# Nanobody variants against a Clostridium amidohydrolase family protein

The starting design is a nanobody (VHH) that lies across helices and a neighbouring strand of its target, a nicotinamide-nucleotide amidohydrolase family protein from Clostridium sp.

Target sequence: MEKINKICNILIKKNLSIAAAESLTGGMISSEIVSIPGVSSIFKEGIVAYSKDAKINRLNIPRDVIEKFSDVSHQVAELMANNVAKISGARIGISTTGNAGPAGDPVGLVYIGISIDGISYIKELNLNGSRQEIRQETVNILFDTLYKKIKEI

Starting design: QVQLVESGGGSVQPGESLRLSCQASGRLADFIAVAWYRQAPGKQRELVARIWDFGSEFYGDSAWGRFTISRDNTRNTVYLQMTSLNVEDTAVYYCNGYRRPGPNSGKFNEYWGRGTQVTVSS

Predicted starting complex, target first:
Amino acid sequence: MEKINKICNILIKKNLSIAAAESLTGGMISSEIVSIPGVSSIFKEGIVAYSKDAKINRLNIPRDVIEKFSDVSHQVAELMANNVAKISGARIGISTTGNAGPAGDPVGLVYIGISIDGISYIKELNLNGSRQEIRQETVNILFDTLYKKIKEI
Amino acid sequence: QVQLVESGGGSVQPGESLRLSCQASGRLADFIAVAWYRQAPGKQRELVARIWDFGSEFYGDSAWGRFTISRDNTRNTVYLQMTSLNVEDTAVYYCNGYRRPGPNSGKFNEYWGRGTQVTVSS
């Protein structure tokens, strides 16, 4: 909560527009962002692309990329972040995709992506816990990472 | 048979620039993605930059703001323009590509070049 306030204040002050493409987090990231007053100036779009077809049709991710790499991959997280930014006209795109469980191989494998002006940063996570704990920890780590990256701009 | 061949490596001093080339022996247009990786002695191989056939670009932390990847399908070549080089950029640089299968192939193939050495030293 305190971290998201700092993030949104930096985004507003630096006029850094942002969009989110969420899979396993199901809108939790977008929900945290919109909880901060004044973000309508910088938050362009949140897309919950939970199925492979949604990633293909809504985020313009090629079907053969998903088939080759899986939708839980460095490559798909990279494209989700980059493409949501391009689609929305945002300077920053963020993405989450992974296996929150109880199904998935392996459970806890998560990729988060951050694209800034077409330059992407991807992080692989290997998380433990229940489905909700994995989803929440993904959100926490994405915001920690985003905070560090936007301070460097 | 399709190959990726790197060139343009060499020795430079800190602060100088270097342009690497990755030439595809087949049609570069058949590759959905081409990337540059590097591996310094004793380090894990790291992704430096990637370019997709639809124009999207990725840059790793080490390349951010200093390197530019580009793709020229008419010359069957992907370039990595490196500027403001420092000693930490010393590594073997590898070209990597993912080629879409042909009409009757069904296989999505990964290709690696043999690498080109970049050395940055005073």

Numbering is sequential along each chain, not by an antibody scheme. CDR2 supplies most of the interface: its Arg50 and Trp52 engage target Glu78, while its Phe58 and Tyr59 rest on the strand. CDR3 meets target Asp64, Lys68 and Phe69. All structures and outcomes here are computed rather than measured, and real binding may differ.

## 1. F58N and F108Q

Binder Phe58 lies against target His74, Glu78, Ser120, Tyr121 and Ile122, and binder Phe108 contacts target Lys68. Where both mutations are made, predicted affinity slips, so the starting design stays. The variant cannot be placed reliably. Polar amides may cover these surfaces less well than rings.

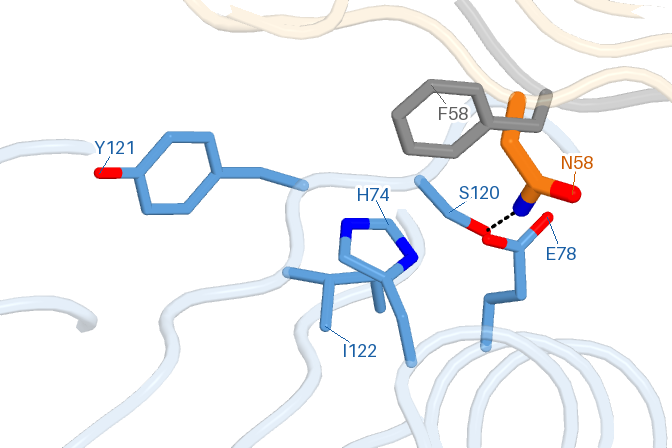
F58N, with the old side chain gray, the new one orange, and target His74, Glu78, Ser120, Tyr121 and Ile122 blue. Here and below, any dashes link polar atoms that lie close in one sampled model; the text counts only contacts that most of the models share.

## 2. F58I and F108T

The same binder rings, on the target's strand and Lys68, become branched side chains. Computationally, this variant compares unfavorably with the running best and is dropped. Its placement is uncertain. Hydrophobicity alone may not suffice at position 58, though the threonine could equally be responsible.

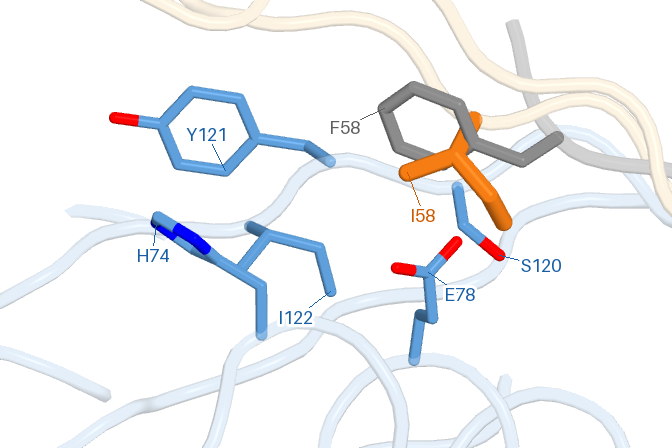
F58I among target His74, Glu78, Ser120, Tyr121 and Ile122.

## 3. S56A and E57R

Binder Ser56 hydrogen-bonds to target Asn82, and binder Glu57 only grazes target Gly118 and Ser120. The two mutations are expected to raise affinity, and the variant becomes the running best.

Ala56 rests on target Asn82. Arg57 lies against target Ile119 and forms backbone-to-backbone hydrogen bonds with target Gly118 and Ser120. This strand-like pairing plausibly outweighs losses elsewhere, including binder Asp61's salt bridge to target Lys149, although the mutations' shares are not separated.

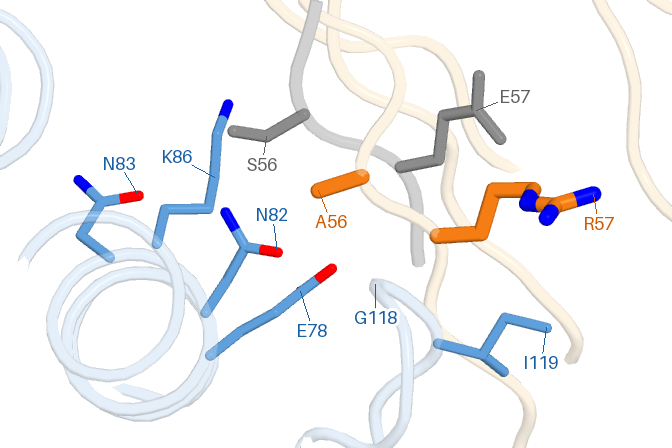
E57R and S56A near target Glu78, Asn82, Gly118 and Ile119.

## 4. R57N

Binder Arg57 pairs with the target's strand and covers its Ile119. With R57N, the binder is expected to bind much less tightly, so arginine stays. No dependable pose emerges. Asparagine is short and a poor strand former, which may undermine the pairing.

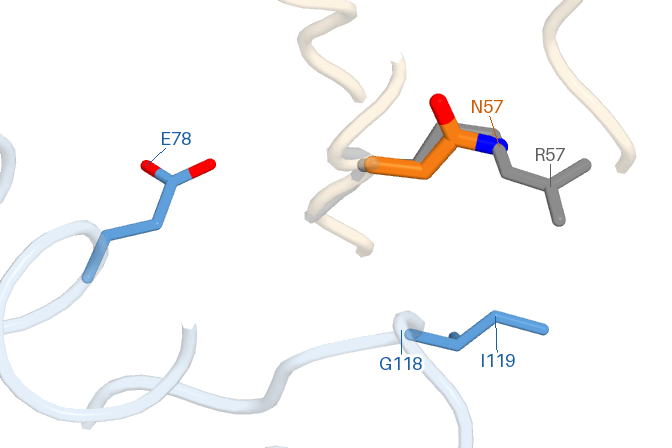
R57N beside target Glu78, Gly118 and Ile119.

## 5. A56Y and F58Q

Binder Ala56 touches target Asn82, while binder Phe58 spans target His74, Glu78, Tyr121 and Ile122. Where these mutations are made, modelled affinity falls steeply, and neither is kept. The complex is too uncertain to read, but crowding at 56, loss of the ring at 58, or both could explain the fall.

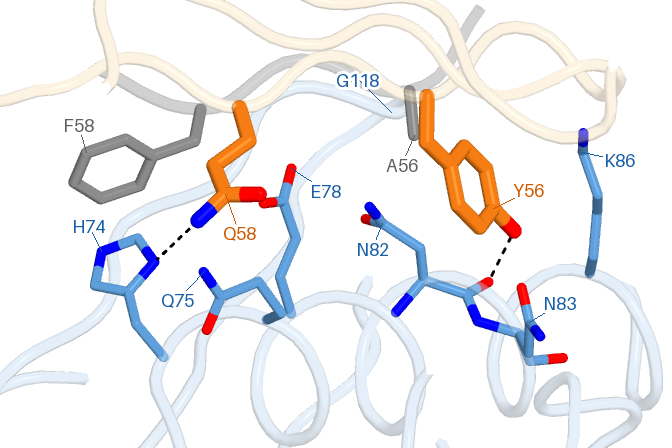
F58Q and A56Y with target His74, Glu78, Asn82 and Lys86.

## 6. A56G

This mutation removes the binder methyl group resting on target Asn82. Computationally, the variant binds comparably to the running best, which keeps Ala56. Gly56 only skims target Asn82 and Gly118, while binder Phe54 now reaches that asparagine, perhaps compensating.

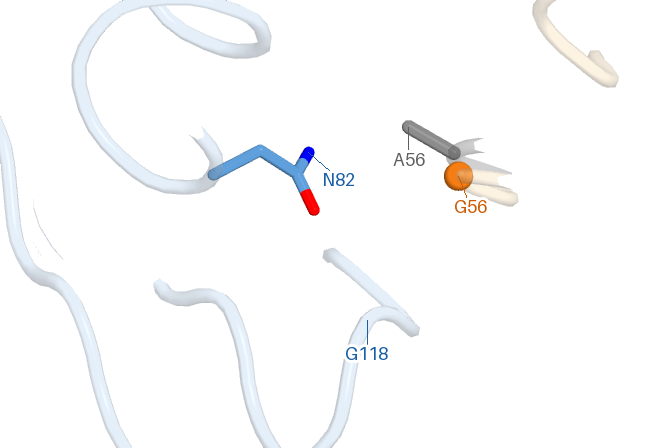
A56G next to target Asn82 and Gly118.

## 7. R57Y and Y98H

Binder Arg57 runs along target Gly118 to Ser120, and binder Tyr98 leans on target Lys68 and Phe69. Together the mutations are expected to lower affinity, and they are discarded. Tyr57 keeps backbone bonding to target Ser120 but loses Gly118 and Ile119, while His98 retains only target Phe69. Either loss could matter.

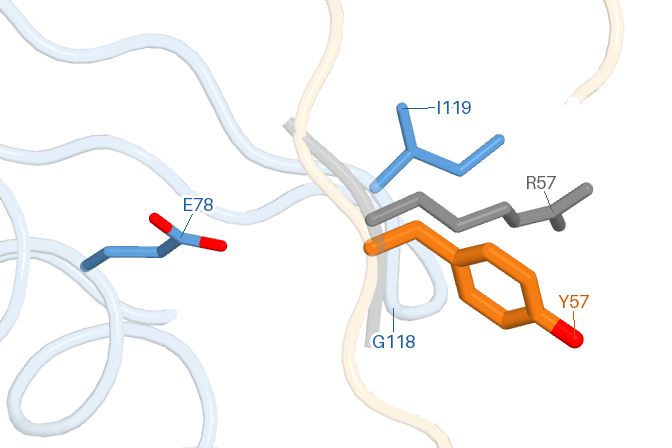
R57Y with target Glu78, Gly118 and Ile119.

## 8. F54I

Binder Phe54, in CDR2, sits against Leu79 on a target helix. With F54I, the binder is expected to bind far more tightly, and this becomes the running best.

Ile54 only brushes target Leu79, Asn82 and Asn83. Binder Arg50 gains packing against target Glu78, but contacts with target Tyr121 and Ser120 are lost. These changes do not explain so large a gain. Possibly a smaller hydrophobic side chain lets the loop settle more comfortably.

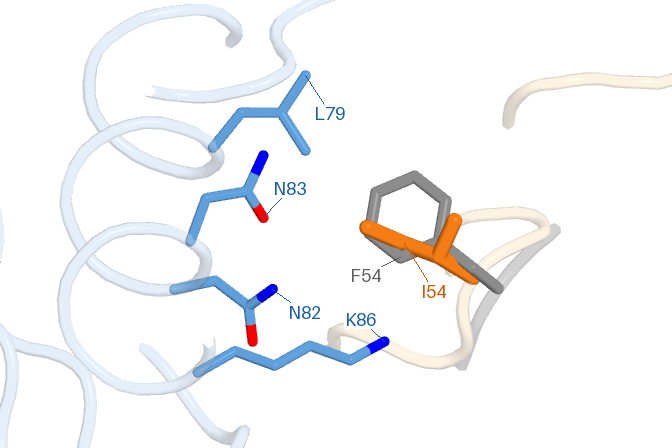
F54I facing target Leu79, Asn82, Asn83 and Lys86.

## 9. I54R

Binder Ile54 makes glancing contact with target Leu79, Asn82 and Asn83. Where I54R is made, predicted affinity drops, so isoleucine stays. Arg54 just reaches target Asn60 and Lys86, and binder Arg50 loses contact with target Gln75. A positive charge near that lysine may be unfavorable.

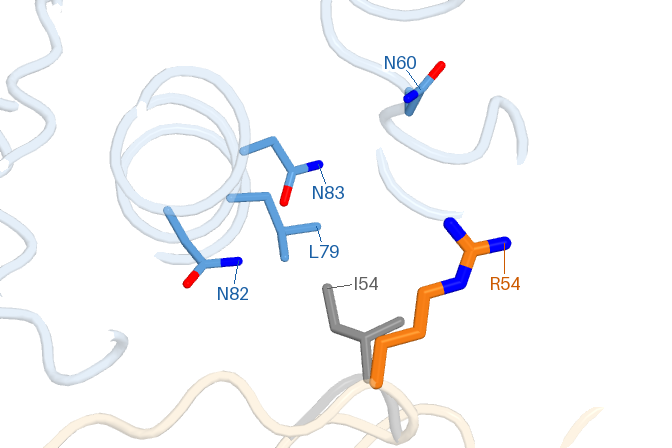
I54R near target Asn60, Leu79, Asn82 and Asn83.

## 10. Y98F

Binder Tyr98, in CDR3, rests on target Lys68 and Phe69. Computationally, the binder carrying Y98F matches the running best, which is retained. Phe98 touches the same residues, suggesting that the hydroxyl adds little.

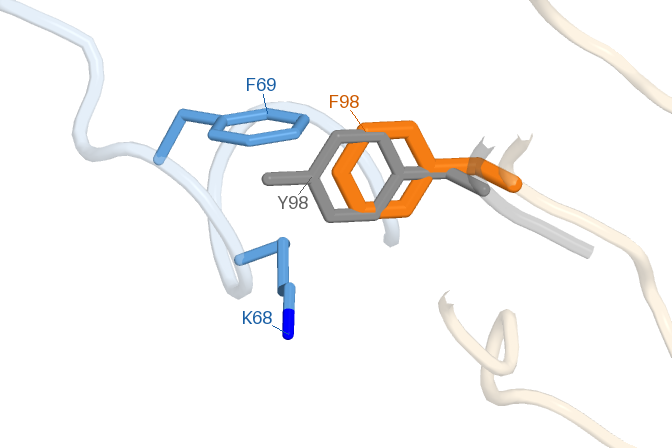
Y98F against target Lys68 and Phe69.

## 11. R57K and R100G

Binder Arg57 pairs with the target's strand, whereas binder Arg100 has no stable contact in the running best. These mutations are expected to leave affinity intact and are not carried forward. Lys57 keeps the backbone bonds to target Gly118 and Ser120 without covering Ile119, and Gly100 finds no lasting partner. The pairing therefore seems more important than arginine itself.

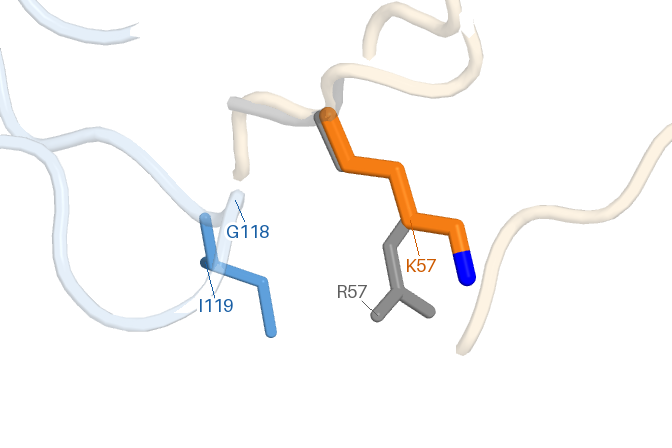
R57K beside target Gly118 and Ile119.

## 12. R50G and F108W

Binder Arg50 forms a salt bridge with target Glu78, hydrogen-bonds to its His74 and touches its Gln75. Binder Phe108 covers target Asp64, Val65 and Lys68. With both mutations, the binder is expected to bind less tightly, and the running best stands.

Gly50 makes no stable contact, Trp108 additionally reaches target Phe69, and the pose shifts, bringing binder Tyr37 and Leu47 onto target His74. The lost salt bridge is a likely cause, though the bulkier tryptophan may contribute.

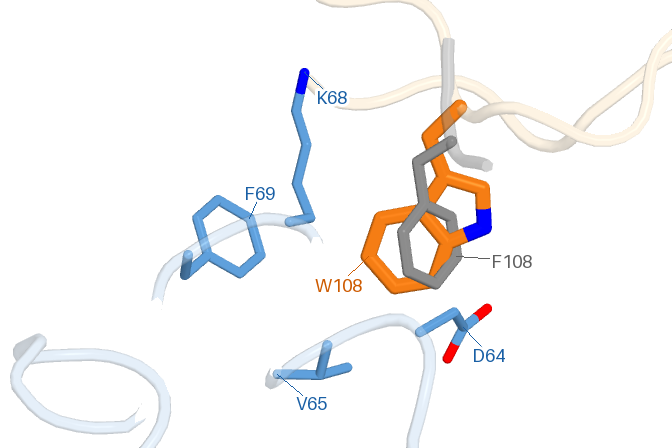
F108W with target Asp64, Val65, Lys68 and Phe69.

## 13. W52N

Binder Trp52 nestles among target Val65, Gln75 and Leu79 and hydrogen-bonds to target Glu78. Where W52N is made, computed affinity falls sharply, so tryptophan stays. The variant has no trustworthy placement. Asparagine can donate a hydrogen bond but probably cannot replace the indole's broad nonpolar surface.

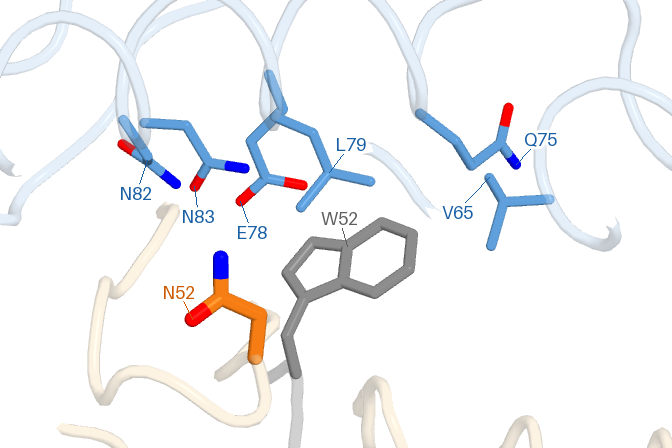
W52N among target Val65, Gln75, Glu78 and Leu79.

## 14. Y98I

The binder's ring on target Lys68 and Phe69 gives way to an aliphatic side chain. Computationally, the variant binds on a par with the running best, which keeps Tyr98. Ile98 holds both contacts, and binder Glu110 gains a salt bridge to target Lys68. Nonpolar bulk appears sufficient here, with or without a ring.

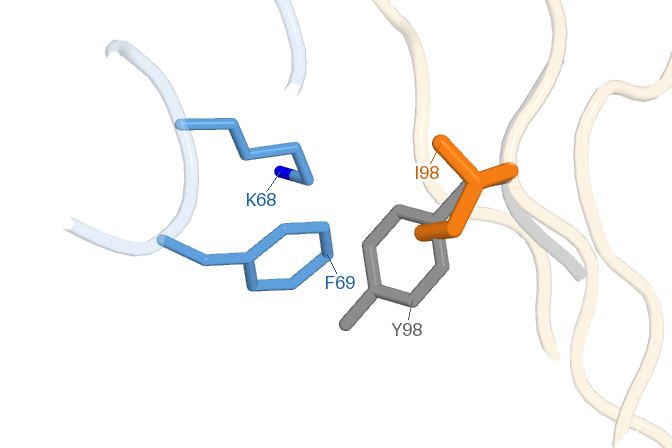
Y98I beside target Lys68 and Phe69.

## 15. A33V and F108L

Binder Ala33, in CDR1, has no regular target contact, and binder Phe108 lies over target Asp64, Val65 and Lys68. The pair is expected to raise affinity, and the variant becomes the running best.

Leu108 keeps the same partners and Val33 gains none, so the contacts leave the improvement unexplained. Leucine may fit the helix better, or valine may steady the binder's loops.

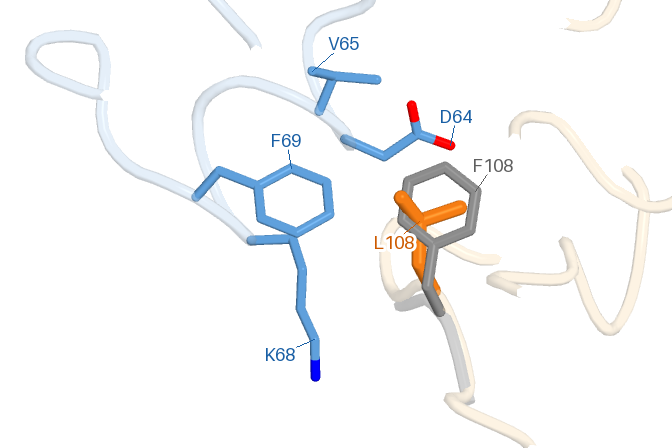
F108L near target Asp64, Val65, Lys68 and Phe69.

## 16. R100Y

In the running best, binder Arg100 again forms a salt bridge with target Asp64. With R100Y, the binder is expected to bind about as tightly, and arginine is retained. Tyr100 rests against the same aspartate, suggesting that the charge pair is dispensable.

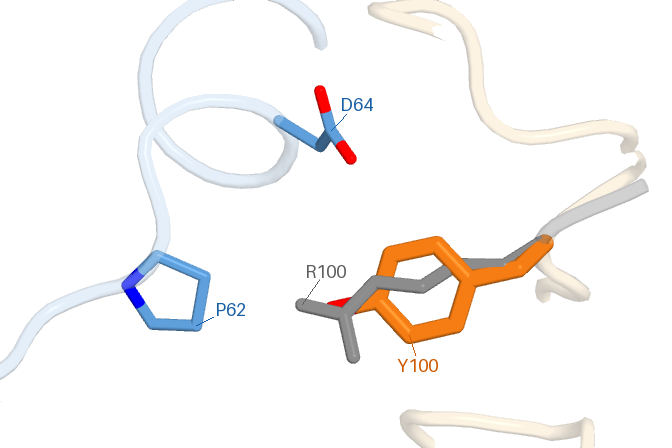
R100Y with target Pro62 and Asp64.

## 17. G55N and Y59F

Binder Gly55 lightly touches target Gly118, and binder Tyr59 sits on target Ile119. Where these mutations are made, predicted affinity is preserved, and the running best is unchanged. Both contacts persist, and binder Trp64 also reaches target Ser120. The ring at 59 apparently does not need its hydroxyl.

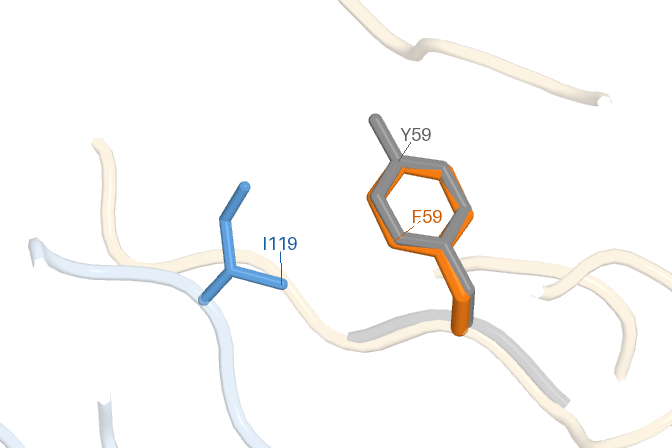
Y59F against target Ile119.

## The final design

The overall best is variant 15, which carries A33V, F54I, S56A, E57R and F108L. It is predicted to bind far better than the starting design, and its interface is modelled with confidence.

Final sequence: QVQLVESGGGSVQPGESLRLSCQASGRLADFIVVAWYRQAPGKQRELVARIWDIGARFYGDSAWGRFTISRDNTRNTVYLQMTSLNVEDTAVYYCNGYRRPGPNSGKLNEYWGRGTQVTVSS

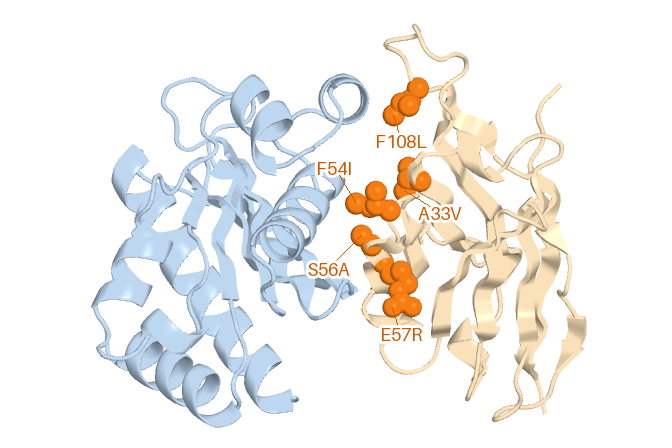
The final complex, with the target pale blue, the binder pale orange and side chains that differ from the start as orange spheres.

## What this target wants from a binder

The predictions favor an interface carried by CDR2. Binder Trp52 offers a broad surface to target Val65 and Leu79, and joins binder Arg50 in engaging target Glu78. Along the target's strand, they favor arginine or lysine at binder position 57, with its backbone paired to target Gly118 and Ser120. Phenylalanine is the safest choice at binder position 58, although it is only ever replaced alongside another mutation.

Elsewhere on the binder, the predictions favor isoleucine at 54, a small residue at 56, and leucine at 108 together with valine at 33. Position 98 accepts tyrosine, phenylalanine or isoleucine, and position 100 is tolerant.

They weigh most clearly against asparagine at 52 or 57, and against phenylalanine or arginine at 54. On the less direct evidence of paired mutations, they also discourage removing Arg50, adding bulk at 56 and placing polar residues at 58 or 108.